# Reshaping a minibinder against a DUF444 protein

Our starting design is a 66-residue minibinder that lays its first strand along an exposed strand of its target, a DUF444 family protein from Gammaproteobacteria. Backbone hydrogen bonds join the two strands, while the binder's helix covers a hydrophobic patch on one side and its sheet meets a target helix on the other.

Target sequence: MDEEEFFYSRETGGTIVSSALKLMQEIMAARYPSSDWNIYAAQASDGDNWNDDSPICREILTKQIMPFVQYYTYVEITPREHQALWYEYERIGDDFADTFAQQQLVSAGDIYPVFRELFQRRLVS

Starting design: QKHLDAKALIIYLEAFIEIFEKEGEDTFVLMAERKEPPGDYYEIEFVEFNADAKVIVVIPPIRIPQ

The predicted pose of the binder on its target:
């Protein structure tokens, strides 16, 4: 993110995350059509920049990404309470229980056991 | 199961962990596996970008012998 996008995000309430998800969708549509590719996606966040943009992110992810991926994993890395994006993404889990997962970690060092469990569920199913 | 066997899964896990440890939070990763690869290989591509949203790293195709 350049300074203009960062500054705009702070003044307009966090459009940066939704812009990254739009970029993900654009990459998928342009390079990885689901007719030819199995797509697996992951997103990590510490939560500081997500509060004002979270409903937009949920809408993009639900409508434009989740139908076209094999698996999507959201990892919240924070020692603090869940942020707004976590709660918005819980609604995605209700609709995409087999392909969407979310986990909270205190640090990046905890990521390996979480992904092992998530992918174990995918492999078995 | 759906073309992602144990070798490809291990590669995906290792790549995501490595990227995540280097870049930290606010990281987005796509792993794309070709459904019908030519020849005796899986074709797997990774695209990485962070919440700064301008850095796109496309990792060249990784070929996994079948």
């Amino acid at each position: 993110m350049d300074e203009e996008e960062f500054f705009y995000s702070r003044e307009t309430g966090g459009t940066i995350v939704s812009s990254a998800l739009k970029l993900m969708q654009e990459i998928m549509a342009a390079r990885y059509p689901s007719s030819d590719w199995n797509i697996y996606a992951a997103q990590a966040s510490d939560g500081d920049n997500w509060n004002d943009d979270s409903p937009i992110c949920r809408e993009i992810l639900t409508k434009q990404i989740m139908p076209f991926v094999q698996y999507y994993t959201y990892v919240e890395i924070t020692p603090r309470e869940h942020q707004a994006l976590w709660y918005e993404y819980e609604r995605i889990g209700d609709d995409f229980a087999d392909t969407f997962a979310q986990q909270q970690l205190v640090s990046a060092g905890d990521i390996y056991p979480v992904f092992r469990e998530l992918f174990q569920r995918r492999l078995v199913s | 199961q759906k073309h992602l066997d144990a070798k490809a899964l291990i590669i995906y896990l290792e790549a995501f962990i490595e990227i995540f440890e280097k870049e930290g939070e606010d990281t987005f990763v796509l792993m794309a596996e070709r459904k019908e690869p030519p020849g005796d290989y899986y074709e797997i591509e990774f695209v990485e970008f962070n919440a700064d949203a301008k850095v796109i790293v496309v990792i060249p195709p990784i070929r996994i012998p079948q």

All structures and changes in binding here come from computation, not experiment. Each round makes two swaps in the best design so far and is judged against it.

## Round 1: Asp26Ile and Phe28Met

We change aspartate 26 to isoleucine and phenylalanine 28 to methionine, both in the first strand. Asp26 makes a backbone bond to target Ala44; Phe28 nestles among target Ala20, Leu21, Met24 and Gln43. The model predicts unaltered binding. Ile26 loses contact, while methionine, long and flexible, reaches the same partners as the ring.

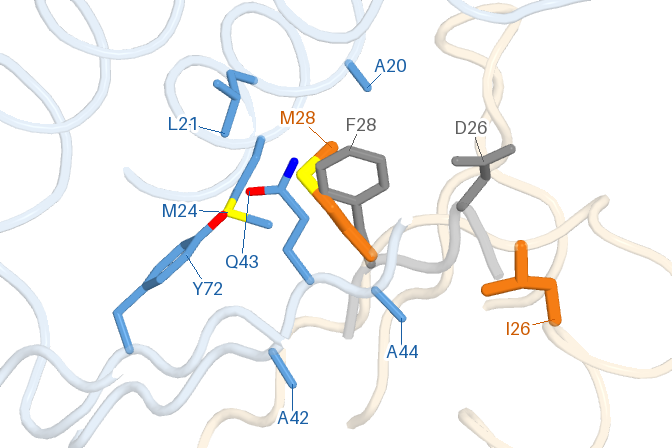
Phe28Met and Asp26Ile near target Leu21, Met24 and Ala44, with old side chains gray, new ones orange and target residues blue. Throughout, dashed lines are the polar contacts of just the one model drawn; the text counts only contacts that most of the models share.

## Round 2: Thr27Ile and Ala53Gly

Next come threonine 27 to isoleucine and alanine 53 to glycine. Thr27 pairs with target Ala44, and loop residue Ala53 grazes target Leu23. The pair leaves predicted binding about level. Ile27 keeps the backbone bond, which needs no particular side chain, and Gly53 stays peripheral.

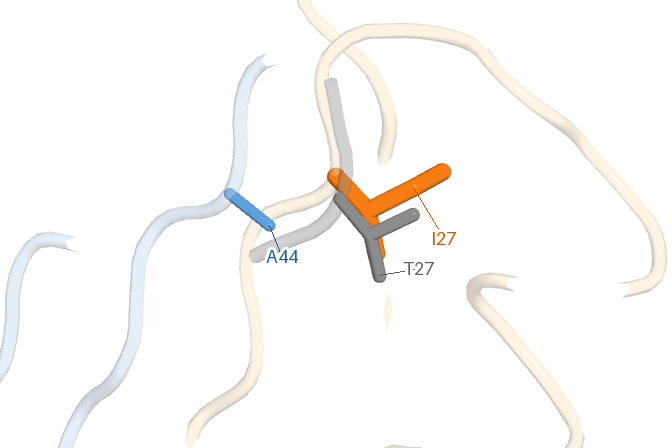
Thr27Ile beside target Ala44.

## Round 3: Glu25Leu and Asp26Gln

We swap glutamate 25 to leucine and aspartate 26 to glutamine. Both acids sit near the target's acidic Asp46, with loop residue Glu25 touching it and target Ser45. This appears inconsequential for modelled binding. The like charges disappear and Gln26 hydrogen-bonds to target Ser45 and Asp48, but lost packing at 25 and a lost backbone bond at 26 may offset that.

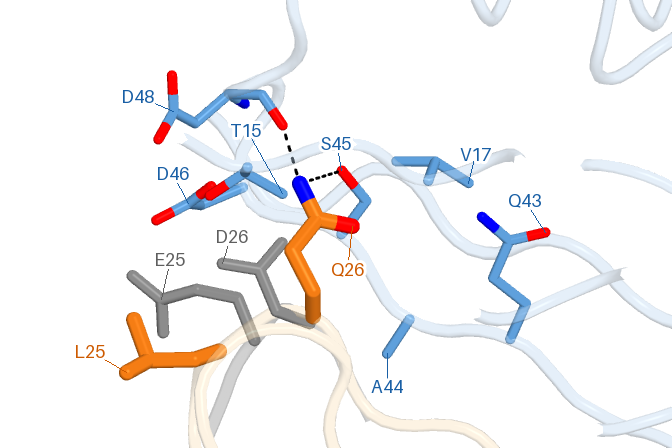
Glu25Leu and Asp26Gln near target Ser45, Asp46 and Asp48.

## Round 4: Gln1Met and Phe28Trp

Now we try glutamine 1 to methionine, at a tip that brushes target Arg122, and phenylalanine 28 to tryptophan, against target Leu21 and Met24. The model reports little change in binding. Trp28 adds target Val17 and a hydrogen bond to target Tyr72, so a bigger ring seems to fit without paying off.

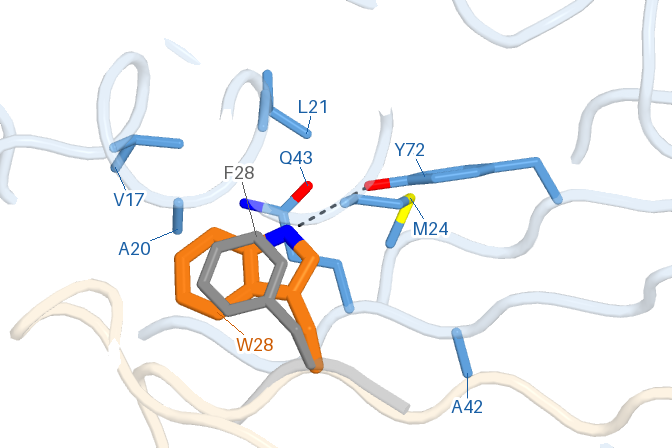
Phe28Trp among target Val17, Leu21, Met24 and Tyr72.

## Round 5: Phe28Leu and Glu43Lys

Here it is phenylalanine 28 to leucine in that same pocket, plus glutamate 43 to lysine, where the second strand skims target Trp37. These swaps impair predicted binding. Leu28 loses target Met24 and may underfill the pocket, though Lys43, which has no lasting contact, could share the blame.

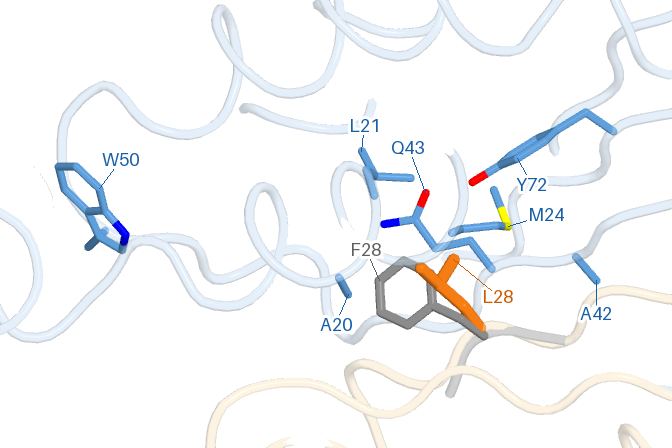
Phe28Leu near target Ala20, Leu21 and Met24.

## Round 6: Glu25Arg and Lys54Glu

We reverse two loop charges: glutamate 25 to arginine, beside target Asp46, and lysine 54 to glutamate, clear of the target. The effect on computed binding appears negligible. Neither new residue settles on the target, so the opposite charge at 25 yields no salt bridge.

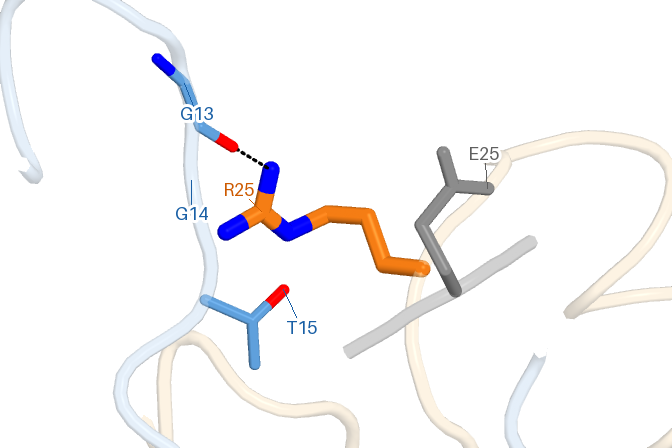
Glu25Arg near target Gly13, Gly14 and Thr15, with the old binder overlaid on the new pose.

## Round 7: Phe20Ile and Glu25Pro

The swaps are phenylalanine 20 to isoleucine and glutamate 25 to proline. Phe20, in the helix, touches target Ala44, Ile77, Ala108 and Ile111; Glu25 lies on target Ser45 and Asp46. The model predicts improved binding, and we keep both. Ile20 retains only target Ala44, while Pro25 preserves its loop contacts without the charge. Since leucine and arginine also removed that acid with no gain, proline's rigidity or the smaller residue at 20 may be what matters.

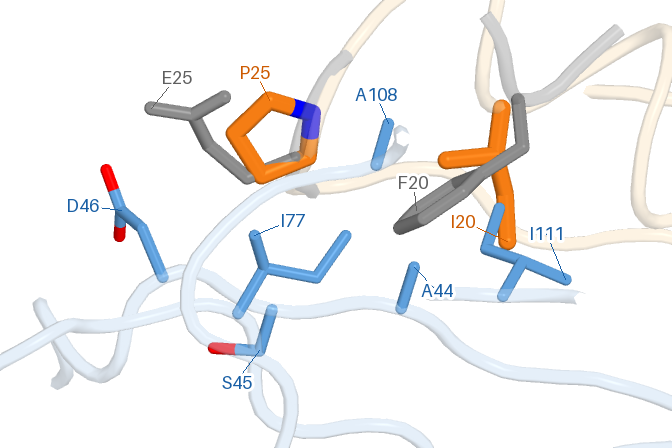
Phe20Ile and Glu25Pro near target Ala44, Ser45, Asp46 and Ile111.

## Round 8: Glu23Ala and Lys35Arg

We change glutamate 23 to alanine, off the interface, and lysine 35 to arginine, in a loop lying along target Ser34 through Asn38. The pair doesn't move predicted binding much. Arg35 keeps the hydrogen bonds and adds one to target Asn38, suggesting either long, basic side chain will do.

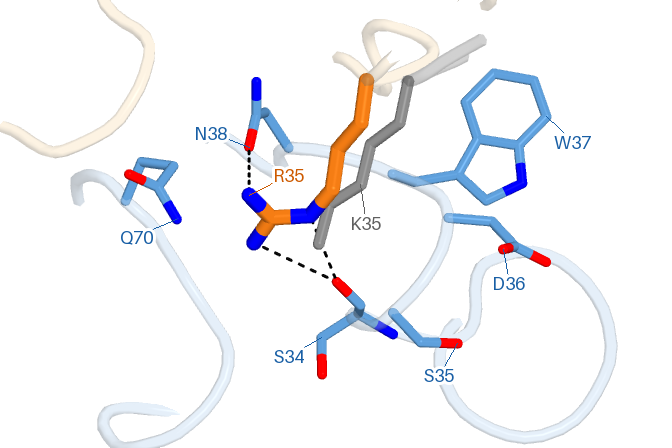
Lys35Arg beside target Asp36, Trp37 and Asn38.

## Round 9: Leu13Ala and Thr27Val

Next are leucine 13 to alanine and threonine 27 to valine. Leu13 rests on target Phe115 and Phe119, and Thr27 pairs with target Ala44. This appears beneficial to modelled binding, so both carry forward. Val27 keeps the backbone bond. Ala13 gives up target Phe115, but binder Ile20 picks it up and binder Leu9 gains target Tyr40 and Tyr71. Less bulk may let the helix settle, although neither swap is tested alone.

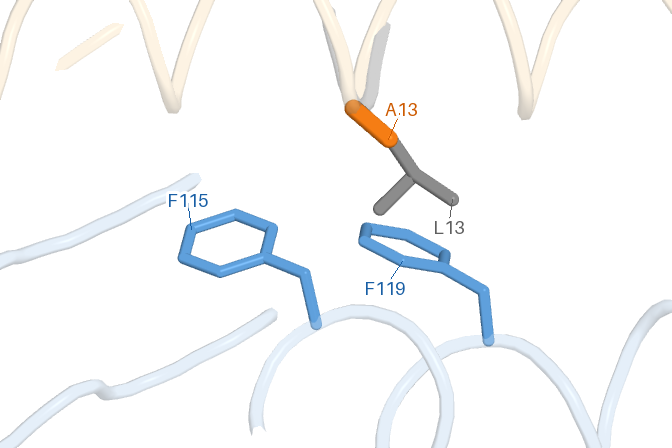
Leu13Ala against target Phe115 and Phe119.

## Round 10: Phe16Leu and Ala53Val

We try phenylalanine 16 to leucine and alanine 53 to valine. Phe16 reaches from the helix to target Ala42, Gln43, Ala44, Val75 and Phe115; Ala53 has no regular partner. The model predicts much weaker binding. Leu16 holds only target Phe115, and Val53 hardly engages. Losing the ring that bridges the target's strand and helix is the likelier cause.

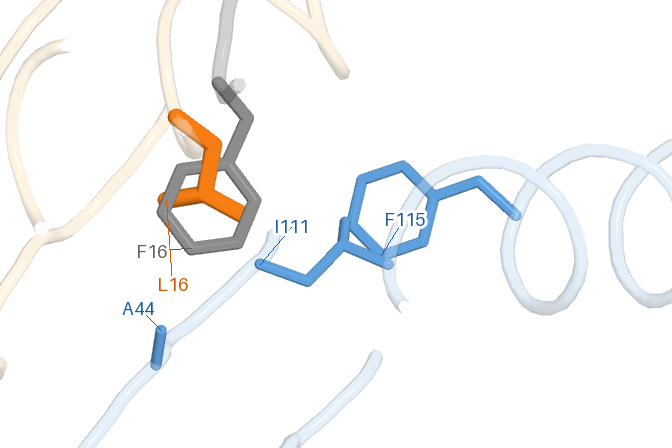
Phe16Leu near target Ala44, Ile111 and Phe115, with the old binder overlaid on the new pose.

## Round 11: Ile17His and Ala32Phe

This round takes isoleucine 17 to histidine and alanine 32 to phenylalanine. Ile17 contacts target Ile111, Tyr112 and Phe115, and Ala32 sits against target Tyr32 and Trp37. Together they reduce predicted binding. Phe32 adds target Ile39, but His17 trades its partners for target Ala108. A polar ring probably suits that greasy patch poorly.

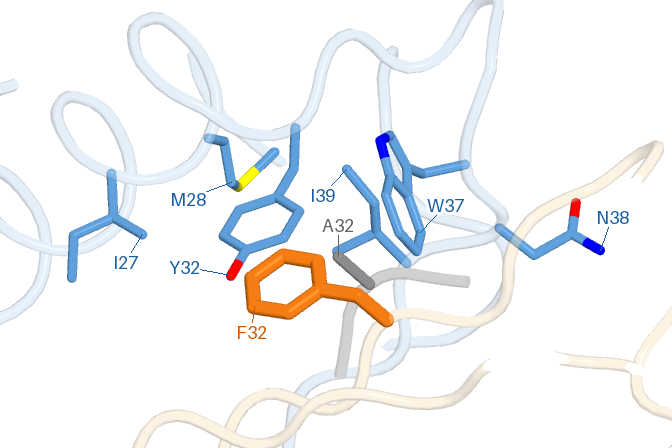
Ala32Phe among target Tyr32, Trp37 and Ile39.

## Round 12: Leu9Arg and Met31Leu

We swap leucine 9 to arginine and methionine 31 to leucine. Leu9 is surrounded by target Tyr40, Tyr71, Phe119, Arg122 and Leu123, and Met31 pairs with that Tyr40. The change appears detrimental to computed binding. Leu31 keeps its contacts, but Arg9 retains only target Phe119 and Arg122. A positive charge in a largely hydrophobic site, beside another arginine, is the likely cost.

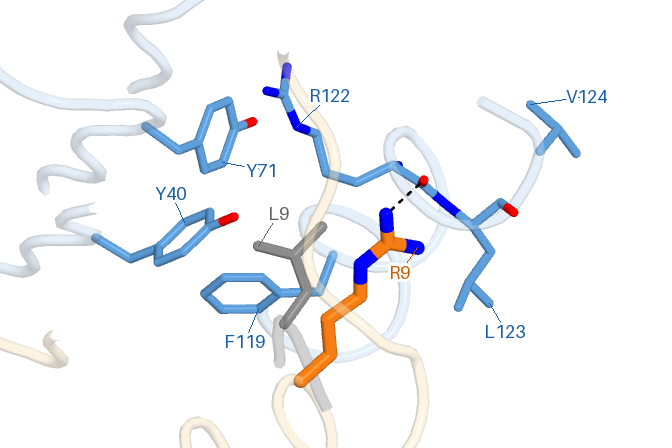
Leu9Arg near target Tyr40, Phe119 and Arg122.

## Round 13: Ile20Val and Glu21Asp

Two helix residues get shorter: isoleucine 20 to valine and glutamate 21 to aspartate. Ile20 touches target Ala44 and Phe115, and Glu21 touches target Ile111. The model predicts impaired binding. Val20 shifts to target Ala108 and Ile111, while Asp21 nearly loses contact. Both are poorer helix formers, which may compound their shorter reach.

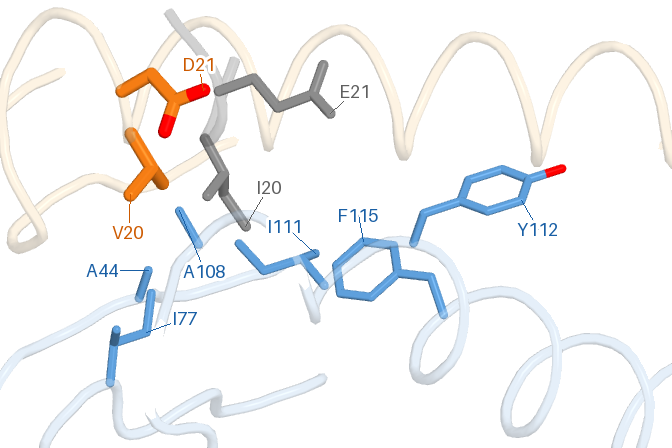
Ile20Val and Glu21Asp near target Ala44, Ala108, Ile111 and Phe115.

## Round 14: Phe28Ile and Glu33Leu

Now come phenylalanine 28 to isoleucine and glutamate 33 to leucine. Phe28's pocket by now includes target Val17, and Glu33 hydrogen-bonds to target Asn38 and Tyr40. The pair weakens predicted binding. Ile28 loses target Val17 and Met24, and Leu33 keeps only its backbone bond. Either loss could be responsible.

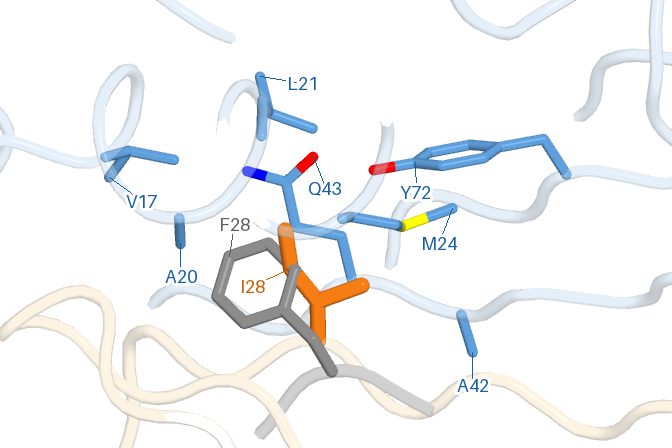
Phe28Ile near target Val17, Leu21 and Met24.

## Round 15: Val29Ala and Ala51Ser

We change valine 29 to alanine, where the strand pairs with target Ala42, and alanine 51 to serine, in a loop skimming target Thr15, Ile16 and Ala20. This appears harmful to modelled binding. Both positions keep their contacts, so the cause is unclear; alanine may support the strand less well than valine.

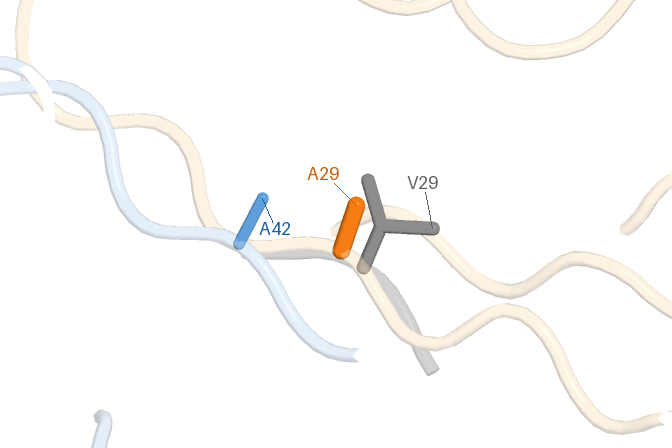
Val29Ala beside target Ala42.

## Round 16: Lys35His and Ala51Thr

The swaps are lysine 35 to histidine, against target Asp36, Trp37 and Asn38, and alanine 51 to threonine, at the interface's rim near target Thr15. The model predicts a large drop in binding. His35 still hydrogen-bonds extensively and Thr51 drifts out of contact, which hardly explains the size. Losing a positive charge near target Asp36 may contribute.

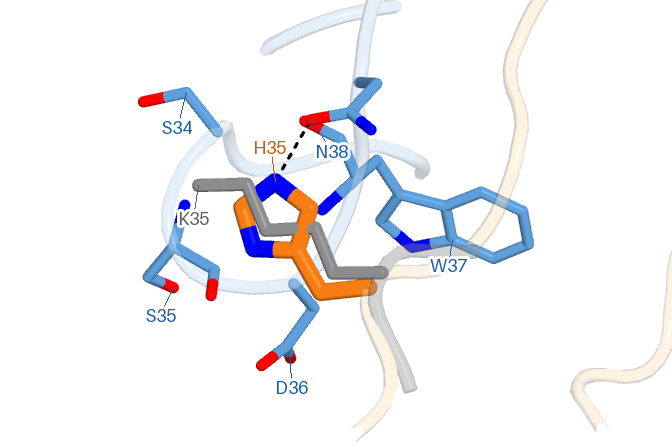
Lys35His along target Ser35, Asp36, Trp37 and Asn38.

## Round 17: Gln1Ser and Ala53Gly

We try glutamine 1 to serine and alanine 53 to glycine, neither of which currently holds on to the target. The pair improves predicted binding, and both stay. Ser1 just brushes target Asp98 and Gly53 target Leu23, too little to explain the gain. Gly53 also featured in the level result of round 2, so it cannot simply take the credit.

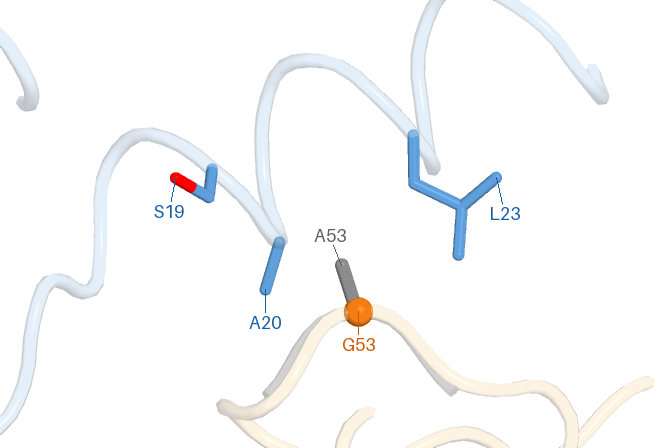
Ala53Gly near target Ser19, Ala20 and Leu23.

## Round 18: Phe28Ile and Val55Ile

We pair phenylalanine 28 to isoleucine, in the pocket by target Val17 and Met24, with valine 55 to isoleucine, in a loop off the interface. The result appears detrimental to computed binding. Ile55 gains target Ile27, while Ile28 keeps target Met24 but loses Val17. Every design with leucine or isoleucine at 28 has slipped, hinting that short, branched side chains fit poorly.

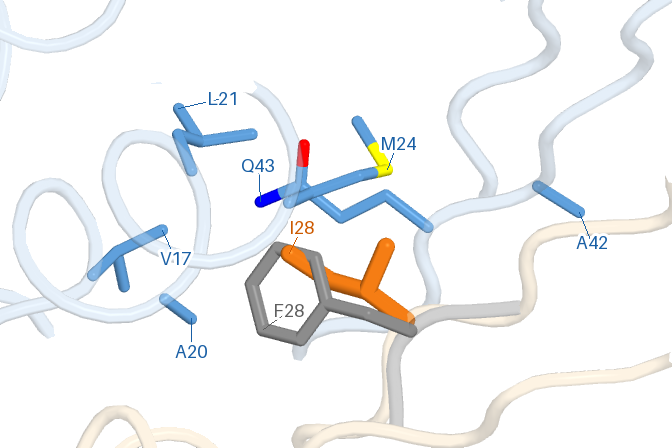
Phe28Ile among target Val17, Ala20, Leu21 and Met24.

## Round 19: Phe16Tyr and Glu33Arg

Here we take phenylalanine 16 to tyrosine and glutamate 33 to arginine. Phe16 spans target Ala42 through Ala44, Val75 and Phe115, and Glu33 hydrogen-bonds to target Asn38. The model predicts weaker binding. Tyr16 bonds to the backbone of target Gln43 and Thr73 but loses target Ala44, and Arg33 keeps only its backbone bond. The new hydrogen bonds may not repay the burial of a hydroxyl, or the lost glutamate may matter.

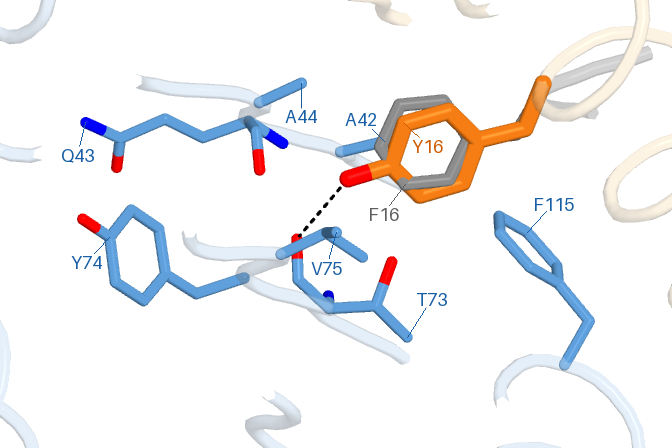
Phe16Tyr near target Gln43, Thr73, Val75 and Phe115.

## The resulting design

The best design comes from round 17 and carries Gln1Ser, Leu13Ala, Phe20Ile, Glu25Pro, Thr27Val and Ala53Gly. It is predicted to bind far better than the start, with a confidently modelled interface.

Final design: SKHLDAKALIIYAEAFIEIIEKEGPDVFVLMAERKEPPGDYYEIEFVEFNADGKVIVVIPPIRIPQ

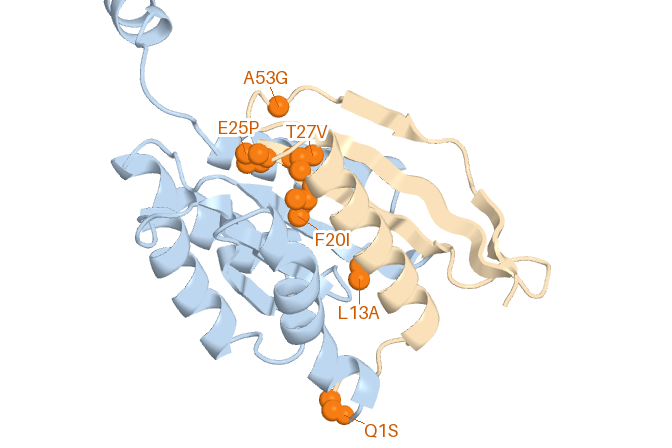
The final complex, with the target pale blue, the binder pale orange and changed side chains as orange spheres.

## What this target wants

The predictions favor a binder strand, residues 26 to 33, paired with the target's strand from Asn38 to Ala44. Valines at 27 and 29 suit it, as does proline just before it at 25. Position 28 prefers an aromatic ring or methionine, while binder Leu30 and Phe49 cover target Met24 and Ile27.

On the helix, the predictions favor hydrophobic Leu9, Phe16, Ile17 and Ile20 with a small Ala13, facing the target's Phe115 and Phe119 patch. Binder Tyr12 adds hydrogen bonds to target Thr73. At the polar end, they favor binder Glu33 against target Asn38 and lysine or arginine at 35, with binder Glu45 keeping its salt bridge to target Arg31.

Since the swaps came in pairs, the warnings are inferences. The predictions argue against charged or polar residues at 9 and 17, leucine or tyrosine at 16, short branched residues at 28, histidine at 35, and trimming positions 20, 21 and 29 below their final size.